Reading a minibinder interface, one variant at a time

The target was the RNA-binding protein EIZ39_09855, from Bacillota, and the binder was a 93-residue minibinder.
Target sequence: MSYEKVKQATQLTIGMKQTLKAVEQGMVKEVFVAKDADPKVTGKIALLCKEKNIPVEIVDSMKQLGKACGIEVGAATAAILIHE
Starting binder sequence: GPIRIELDVSITVRDPNGRERRLIQFDEDMTLEEFRRSPITIRFSFEGRRFPFTVSEESFTRISEDGKVREGIYIIREGNILVIIKVRLRLLQ

Co-folded model of the target and the binder:
């Protein structure tokens, strides 16, 4: 279900740095965080999203999130950007 | 010890009016050895079509004066729209 939204999205950030930047800029519709990612990495994003009322969805694994994003490496986090 | 890098890939589209829109903004930290062994393919979608782009050591054609940043820019024309792919590799200290 959640991977379907990512697979269908055309505007994505992938990775902690780009996702945090987009969240800070107010450009994010929804954030995805992999369950097996390092909590030090994902905790910062989850906290910022809570402060900004951005939905966060926990997904099964970094491998599956990366695949859903269209990359051949794992992704700890990704975001669907607000369509402009 | 192993050389660590930060890899960034930005894929945007530019219309004839010069307006840009982000498709993919990707970052990954890894070792240089990992990058050399396994180049990264990013699959992105534009106007209902899916495109691959592979970033490898050959993708970087510009090097900063201090040697710590490498960059490349690739432009694909799709009708009157430009798909602009920017790649950057930065050595981490």
């Amino acid at each position: 279900m959640s991977y379907e939204k990512v697979k269908q999205a055309t505007q994505l950030t992938i990775g902690m740095k780009q996702t945090l930047k987009a969240v800070e800029q107010g450009m994010v519709k929804e954030v995805f965080v992999a369950k097996d990612a390092d909590p030090k990495v994902t905790g910062k994003i989850a906290l910022l999203c809570k402060e900004k009322n951005i939905p966060v969805e926990i997904v099964d694994s970094m491998k599956q999130l990366g695949k859903a994003c269209g990359i051949e490496v794992g992704a700890a986090t990704a975001a669907i950007l607000i369509h402009e | 010890g192993p050389i660590r890098i930060e890899l960034d890939v930005s894929i945007t589209v530019r219309d004839p009016n010069g307006r840009e829109r982000r498709l993919i903004q990707f970052d990954e930290d890894m070792t240089l050895e990992e990058f050399r062994r396994s180049p990264i393919t990013i699959r992105f979608s534009f106007e209902g079509r899916r495109f691959p782009f592979t970033v490898s050591e050959e993708s970087f054609t510009r090097i900063s004066e201090d040697g710590k940043v490498r960059e490349g820019i690739y432009i694909i024309r799709e009708g009157n729209i430009l798909v602009i792919i920017k790649v950057r590799l930065r050595l981490l200290q």
Every structure and every binding outcome here was computed; none of it has been tested at the bench.

The first variant carried two substitutions on the binder's second strand, arginine 21 to proline and glutamine 25 to arginine. Arg21 had hydrogen-bonded to the target's Gln11. Gln25 had paired backbone to backbone with the target's Leu12 and Ile14, and its side chain lay against Thr13 and Gln18. Predicted binding to the target was badly impaired, so the parent sequence stayed as it was. The model gave no trustworthy placement, so no new contacts can be read. One plausible factor is that arginine brought a bulky charge to a spot where a neutral side chain had fitted.

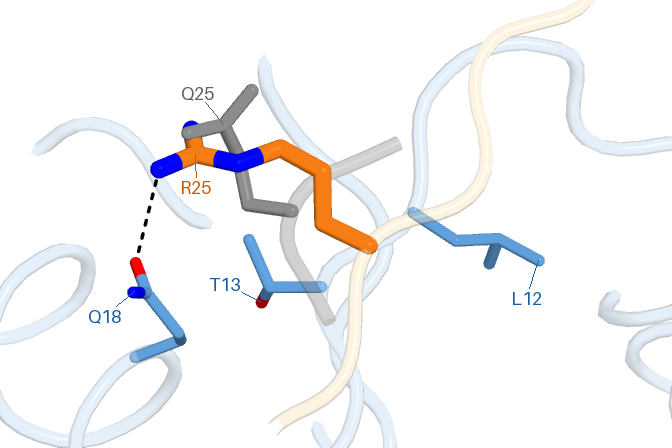
Close-up of glutamine 25 to arginine, with the old side chain in gray, the new one in orange and the target's Leu12, Thr13 and Gln18 in blue. Throughout, dashed lines are the polar contacts of just the one model drawn; the text goes by what most predictions agree on, which may be fewer bonds.

The second variant again changed that glutamine, this time glutamine 25 to leucine, together with phenylalanine 35 to leucine. Phe35 sits on the binder's helix and had no steady contact with the target. When the pair was modeled, the predicted complex was strongly destabilized, and the parent was kept. Again the placement was too uncertain to interpret. Leucine cannot hydrogen-bond through its side chain as glutamine can, which may have mattered, but the two changes cannot be separated.

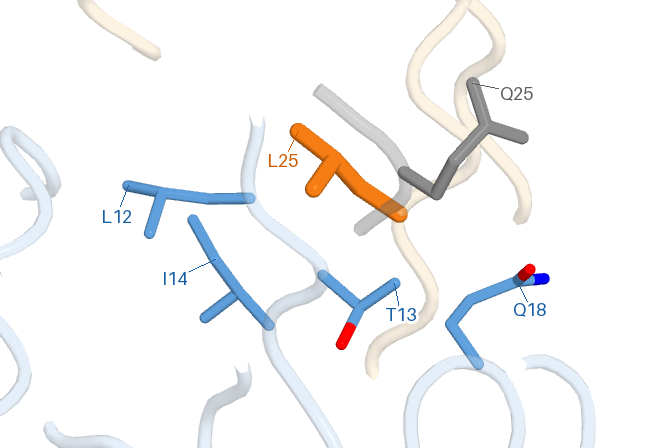
Close-up of glutamine 25 to leucine, laid onto the earlier design's pose, with the target's Leu12, Thr13, Ile14 and Gln18.

Next came aspartate 8 to serine, on the first strand, with leucine 23 to valine on the second. Asp8 had formed a salt bridge with the target's Lys17 and a hydrogen bond to Gln18. Leu23 had paired with the target's Leu12 through its backbone alone. Versus the parent sequence, this variant was predicted to bind far worse, and it was dropped. No reliable pose emerged. Serine has no charge to offer Lys17, and that is the likeliest reason on view.

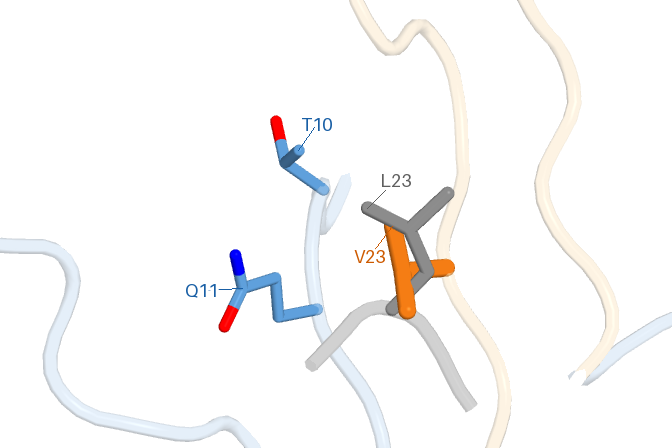
Close-up of leucine 23 to valine, with the target's Thr10 and Gln11.

A triple followed: glutamate 6 to aspartate, aspartate 8 to alanine and phenylalanine 26 to leucine. Glu6, like Asp8, had bridged to the target's Lys17. Phe26, on the second strand, had nestled against the target's Ile14, Ile71 and Val73. The variant was predicted to be a much weaker binder than the parent sequence, which remained in place. The new contacts could not be resolved. Alanine removed a negative charge facing Lys17, while leucine gave up an aromatic ring, and the prediction does not say which cost more.

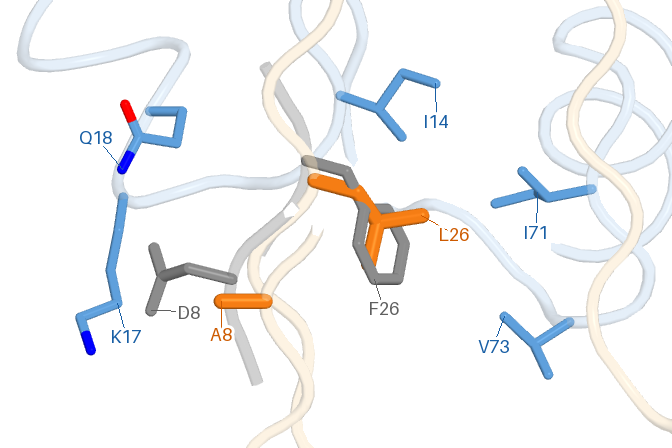
Close-up of phenylalanine 26 to leucine and aspartate 8 to alanine, with the target's Ile14, Lys17, Gln18, Ile71 and Val73.

Three neighbors on the second strand then changed together: arginine 21 to isoleucine, isoleucine 24 to valine and glutamine 25 to asparagine. Ile24 had rested on the target's Leu12 and Ile14; the other two made the contacts already described. Through these substitutions the predicted affinity fell sharply, and the parent stood. Ile21 only grazed the target's Thr10, Val24 kept Ile14 but not Leu12, and Asn25 kept its backbone pairing but lost Gln18. The whole binder had also shifted, and Asp8 no longer bridged to Lys17. Shorter side chains at 24 and 25 probably reached less of the target.

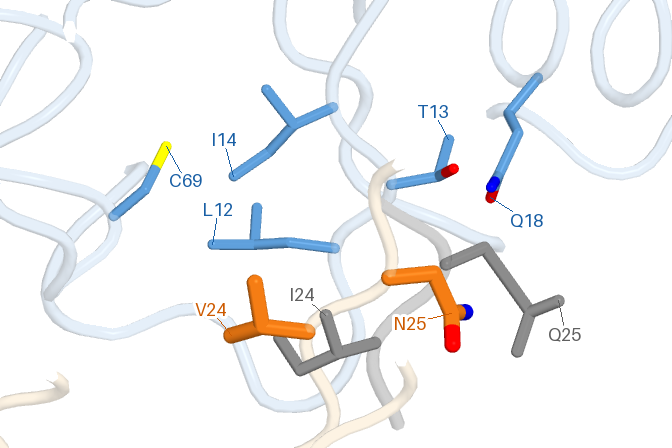
Close-up of glutamine 25 to asparagine and isoleucine 24 to valine, with the target's Leu12, Thr13, Ile14, Gln18 and Cys69.

The third strand was next, with isoleucine 40 to glutamate and isoleucine 42 to valine. Ile40 had sat against the target's Val73, and Ile42 against its Ile71. The affinity predicted for this pair trailed that of the parent sequence by a wide margin, and neither change was kept. There was no dependable pose to inspect. A charged glutamate is a poor match for greasy Val73, which probably contributed.

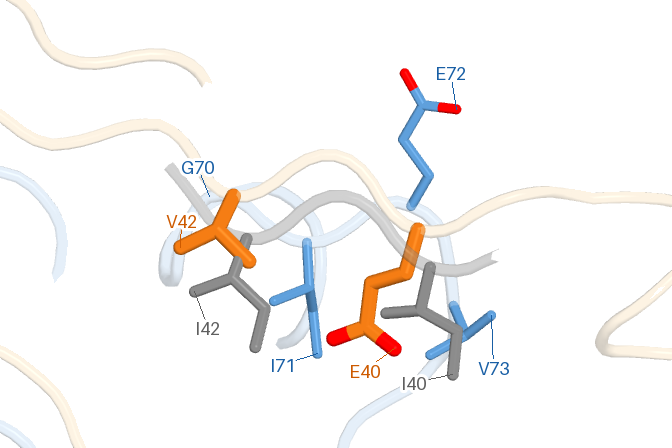
Close-up of isoleucine 42 to valine and isoleucine 40 to glutamate, with the target's Gly70, Ile71, Glu72 and Val73.

The following variant paired isoleucine 24 to arginine with glutamine 93 to asparagine. Ile24 still rested on Leu12 and Ile14 of the target, while Gln93, in a terminal loop, touched nothing steadily. Predicted binding to the target was improved, and both changes were carried into a new parent sequence. Arg24 kept its contact with Leu12, and its side chain hydrogen-bonded to the backbone of the target's Thr10. That added polar contact may explain the gain, since Asn93 made no steady contact either.

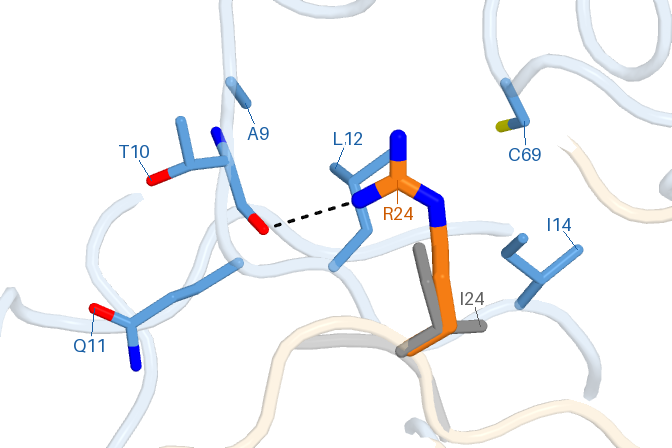
Close-up of isoleucine 24 to arginine, with the target's Ala9, Thr10, Gln11, Leu12, Ile14 and Cys69.

On that parent, arginine 21 to leucine was combined with arginine 24 to lysine. Arg21 now lay against the target's Glu84, and Arg24 held the backbone of Thr10. When both were modeled, the complex was predicted to be destabilized, and the parent was retained. Leu21 moved onto the target's Gln11. Lys24 contacted Ile14 and hydrogen-bonded to the backbone of Cys69 instead of Thr10. Lysine keeps the charge but not arginine's broad, flat end group, so the two were perhaps not interchangeable here.

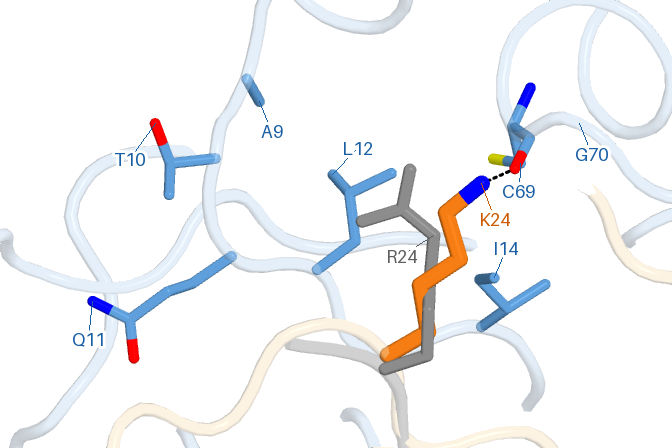
Close-up of arginine 24 to lysine, with the target's Ala9, Thr10, Gln11, Leu12, Ile14, Cys69 and Gly70.

Then came glutamate 20 to phenylalanine and aspartate 27 to threonine, both on the second strand. Glu20 had made only a faint contact with the target's Glu84. Asp27 paired with Ile14 through its backbone, lay against Gly15, Lys17 and Gln18, and used its side chain to hydrogen-bond to the backbone of the last two. Versus the parent sequence, the variant was predicted to bind far worse, and it was set aside. Thr27 kept the pairing with Ile14 and touched Lys17 and Gln18, but the binder's Glu6 and Asp8 lost their packing and salt bridge to Lys17, respectively. Losing aspartate's negative charge beside that lysine is a likely cause.

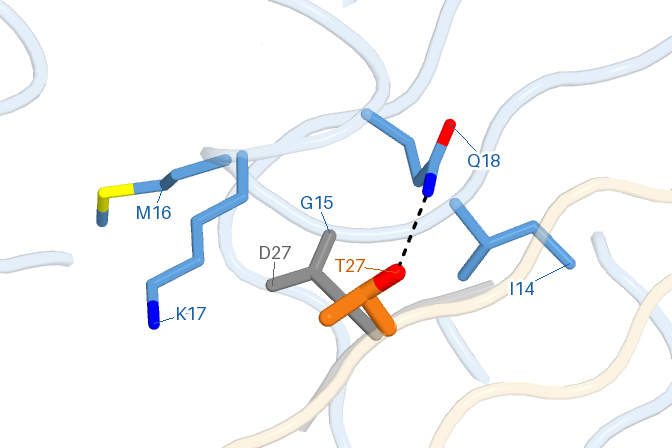
Close-up of aspartate 27 to threonine, with the target's Ile14, Gly15, Met16, Lys17 and Gln18.

Another triple joined phenylalanine 26 to tryptophan, glutamate 28 to leucine and isoleucine 42 to leucine. Phe26 and Ile42 faced the target's oily patch, as before, and Glu28 merely skimmed Gly74. This variant was predicted to be a much weaker binder than the parent sequence, which did not change. Its pose was too unsure to read. Tryptophan is larger than phenylalanine and may not have fitted the same space.

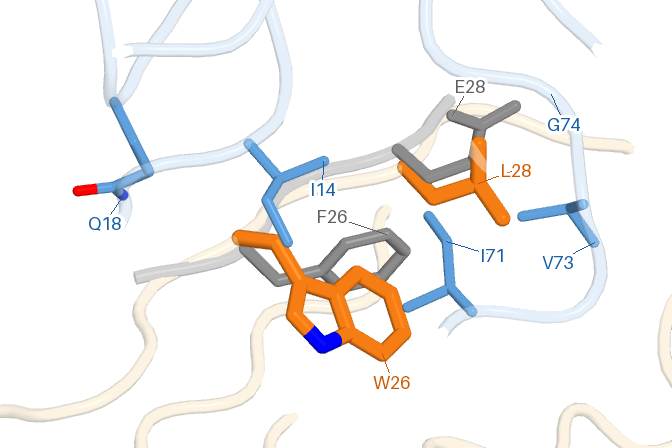
Close-up of phenylalanine 26 to tryptophan and glutamate 28 to leucine, with the target's Ile14, Gln18, Ile71, Val73 and Gly74.

The next pair lay away from the target: phenylalanine 35 to leucine, on the helix, and glutamate 58 to arginine, in a loop. Neither original residue made a steady contact. Through these two substitutions the predicted affinity rose, and both joined the parent sequence. Neither new residue touched the target steadily, so the contacts do not explain the gain.

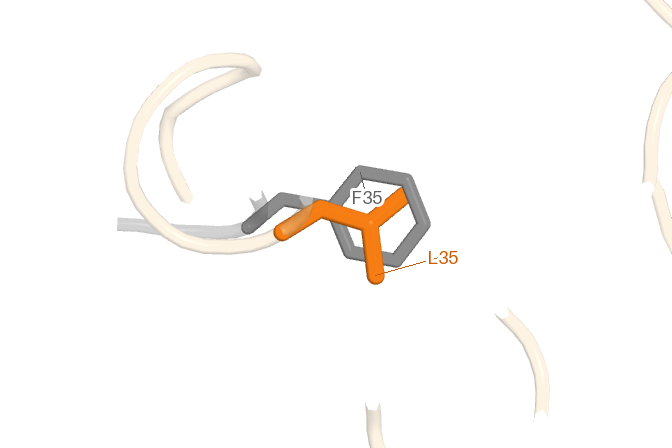
Close-up of phenylalanine 35 to leucine, with no target residue near enough to be drawn.

Three second-strand changes followed: arginine 19 to proline, arginine 22 to lysine and phenylalanine 26 to tyrosine. Arg19 had no steady contact. Arg22 hydrogen-bonded to the target's Gln11 through its backbone and to the target's Gln25 through its side chain, and lay against Met27 and Leu81. The affinity predicted for the triple trailed that of the parent sequence, which was kept. Lys22 lost the bond to the target's Gln25, and Tyr26 still met Ile14 and Ile71 but not Val73. Tyrosine's added hydroxyl may have sat poorly in that oily setting.

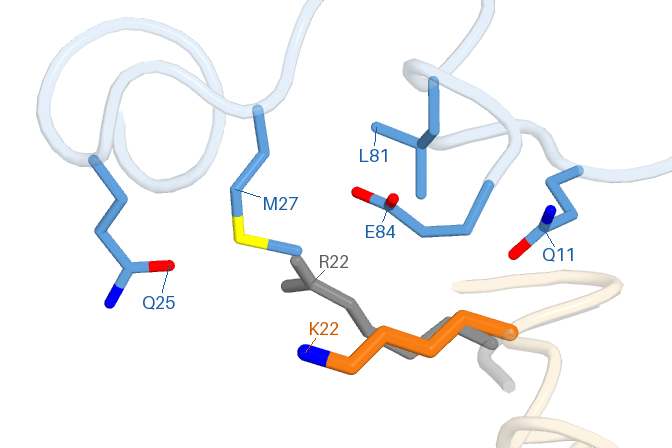
Close-up of arginine 22 to lysine, with the target's Gln11, Gln25, Met27, Leu81 and Glu84.

Leucine 23 to lysine was then joined with arginine 43 to glutamate. Arg43, on the third strand, paired with the target's Gly70 through its backbone and formed a salt bridge with Glu72. Predicted binding to the target was badly impaired, and the parent held. No firm pose was available. Glutamate at 43 would set negative against negative at Glu72, a probable source of trouble.

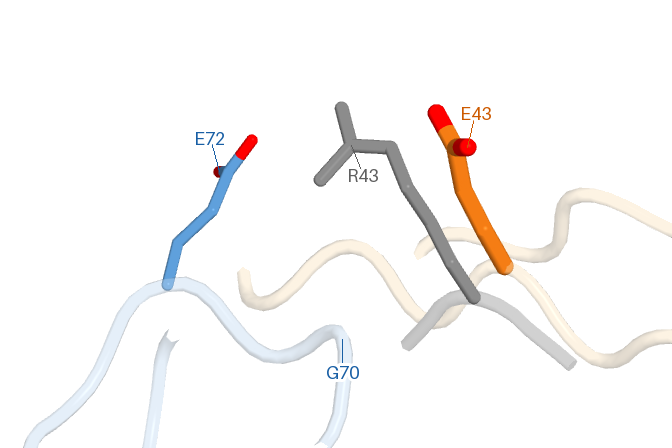
Close-up of arginine 43 to glutamate, laid onto the earlier design's pose, with the target's Gly70 and Glu72.

The next variant made three substitutions: arginine 22 to leucine, glutamine 25 to leucine and glutamate 28 to histidine. The original residues had the contacts already given. When they were modeled together, the complex was predicted to be stabilized, and all three entered the parent sequence. Leu22 kept only its backbone bond to Gln11. Leu25 held every contact the glutamine had made, His28 settled against Val73, and the binder's Arg21 now hydrogen-bonded to His83. The new contact at 28 may have helped, but the three were never separated.

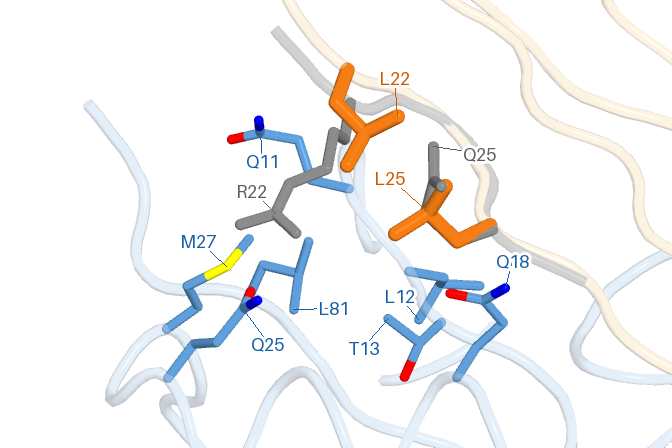
Close-up of glutamine 25 to leucine and arginine 22 to leucine, with the target's Gln11, Leu12, Thr13, Gln18, Gln25, Met27 and Leu81.

From there, arginine 21 to proline was tried with leucine 25 to arginine and isoleucine 63 to valine. Ile63, on the fifth strand, was clear of the target. Versus the parent sequence, the triple was predicted to bind worse, and it went no further. Pro21 lost His83 and only brushed Gln11. Arg25 kept its backbone pairing and Gln18 but gave up Thr13. Trading a neutral side chain for a charged one there is the likelier cost.

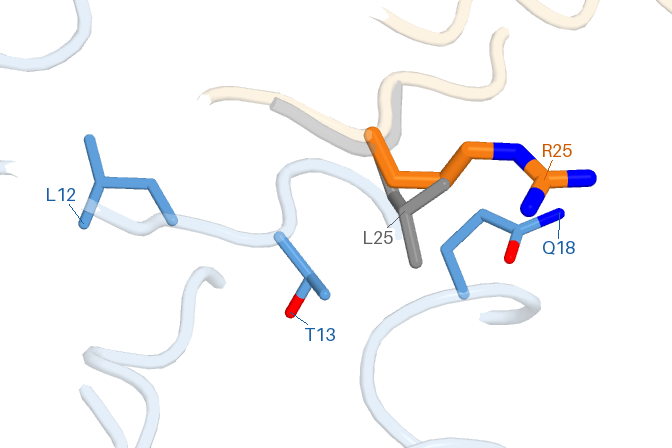
Close-up of leucine 25 to arginine, with the target's Leu12, Thr13 and Gln18.

Another second-strand triple comprised arginine 21 to leucine, leucine 23 to histidine and phenylalanine 26 to valine. Their old partners were His83, the backbone of Leu12, and the Ile14, Ile71 and Val73 cluster. The variant was predicted to be a much weaker binder than the parent sequence, which survived. His23 gained a backbone pairing with Thr10, but Val26 reached only Ile14. The smaller side chain probably left the rest of that cluster uncovered.

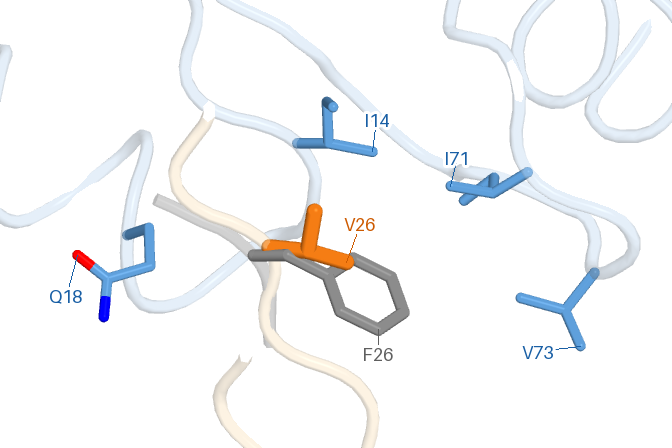
Close-up of phenylalanine 26 to valine, with the target's Ile14, Gln18, Ile71 and Val73.

Arginine 21 to proline then returned, beside glutamate 65 to proline in a loop with no steady contact. Through this pair the predicted affinity held about steady, and the parent was left unchanged. Pro21 lost His83 but bonded to Gln11 through its backbone. Glu20 picked up Thr10 and His83, while Leu22 lost its bond to Gln11 and Arg43 its packing on Gly70. Gains and losses may simply have offset each other.

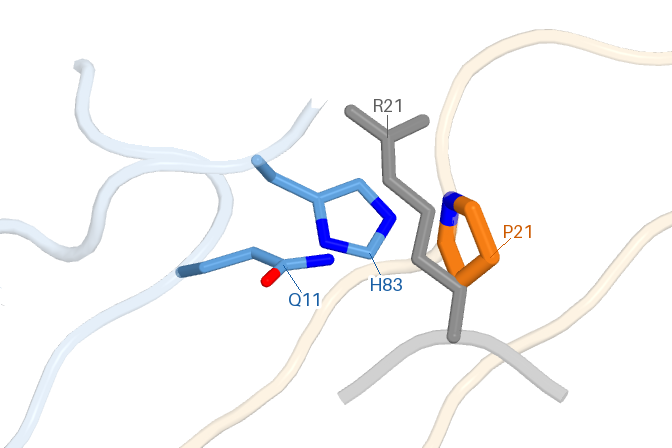
Close-up of arginine 21 to proline, with the old binder laid onto the new pose and the target's Gln11 and His83.

The last variant combined aspartate 8 to asparagine with phenylalanine 26 to threonine. Asp8 still bridged to Lys17, and Phe26 still covered its oily cluster. The predicted affinity trailed that of the parent sequence by a wide margin, so neither change was adopted. No pose could be trusted. Asparagine is close to aspartate in size but uncharged, and threonine is small and partly polar, so either could have hurt.

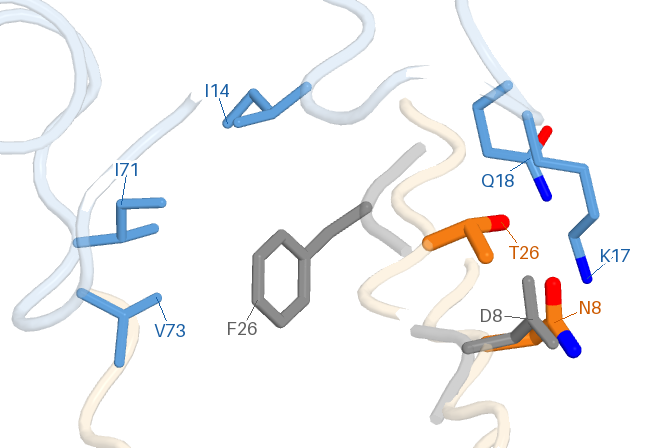
Close-up of phenylalanine 26 to threonine and aspartate 8 to asparagine, laid onto the earlier design's pose, with the target's Ile14, Lys17, Gln18, Ile71 and Val73.

The overall best was therefore the parent formed by arginine 24 and asparagine 93, then leucine 35 and arginine 58, then leucine 22, leucine 25 and histidine 28. It was predicted to bind far better than the starting design.
Final binder sequence: GPIRIELDVSITVRDPNGRERLLRLFDHDMTLEELRRSPITIRFSFEGRRFPFTVSERSFTRISEDGKVREGIYIIREGNILVIIKVRLRLLN

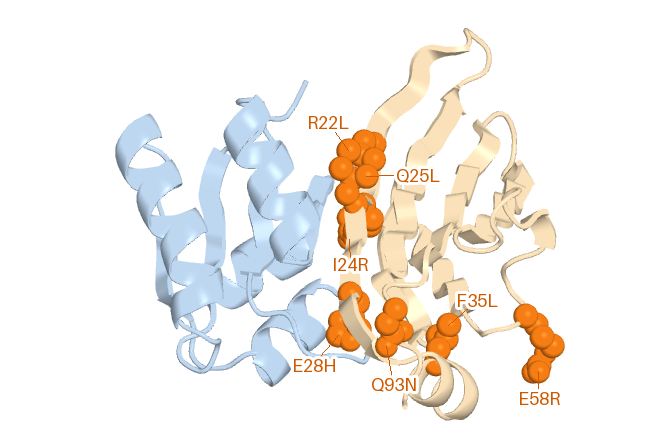
The whole final complex, with the target in pale blue, the binder in pale orange and the side chains that differ from the start as orange spheres.

So what does this target want from a binder, as far as the predictions go? They favor a second strand that pairs along the target's Leu12 and Ile14, through the backbones of binder residues 23, 25 and 27. They favor negative charge around the target's Lys17, from Glu6, Asp8 and Asp27; every variant that removed the charge at 8 or 27 fared far worse, though always with other changes alongside.

At position 26, they favor phenylalanine against Ile14, Ile71 and Val73. Leucine, tryptophan, tyrosine, valine and threonine all appeared in losing combinations. Isoleucines at 40 and 42 extend that oily contact, and arginine at 43 suits Glu72; a glutamate at 40 or 43 is best avoided. At 24, arginine looks better than isoleucine, and neither valine nor lysine turned up in a winning combination.

Other positions call for more caution. Leucine at 25 belonged to a losing pair on the starting design and to a winning triple later, so its value may depend on its surroundings; arginine there lost both times. Position 21 accepted proline once without a predicted cost, but not in two other combinations. And the gain that came with Leu35 and Arg58, far from the target, is a reminder that contacts alone do not account for everything the predictions reward.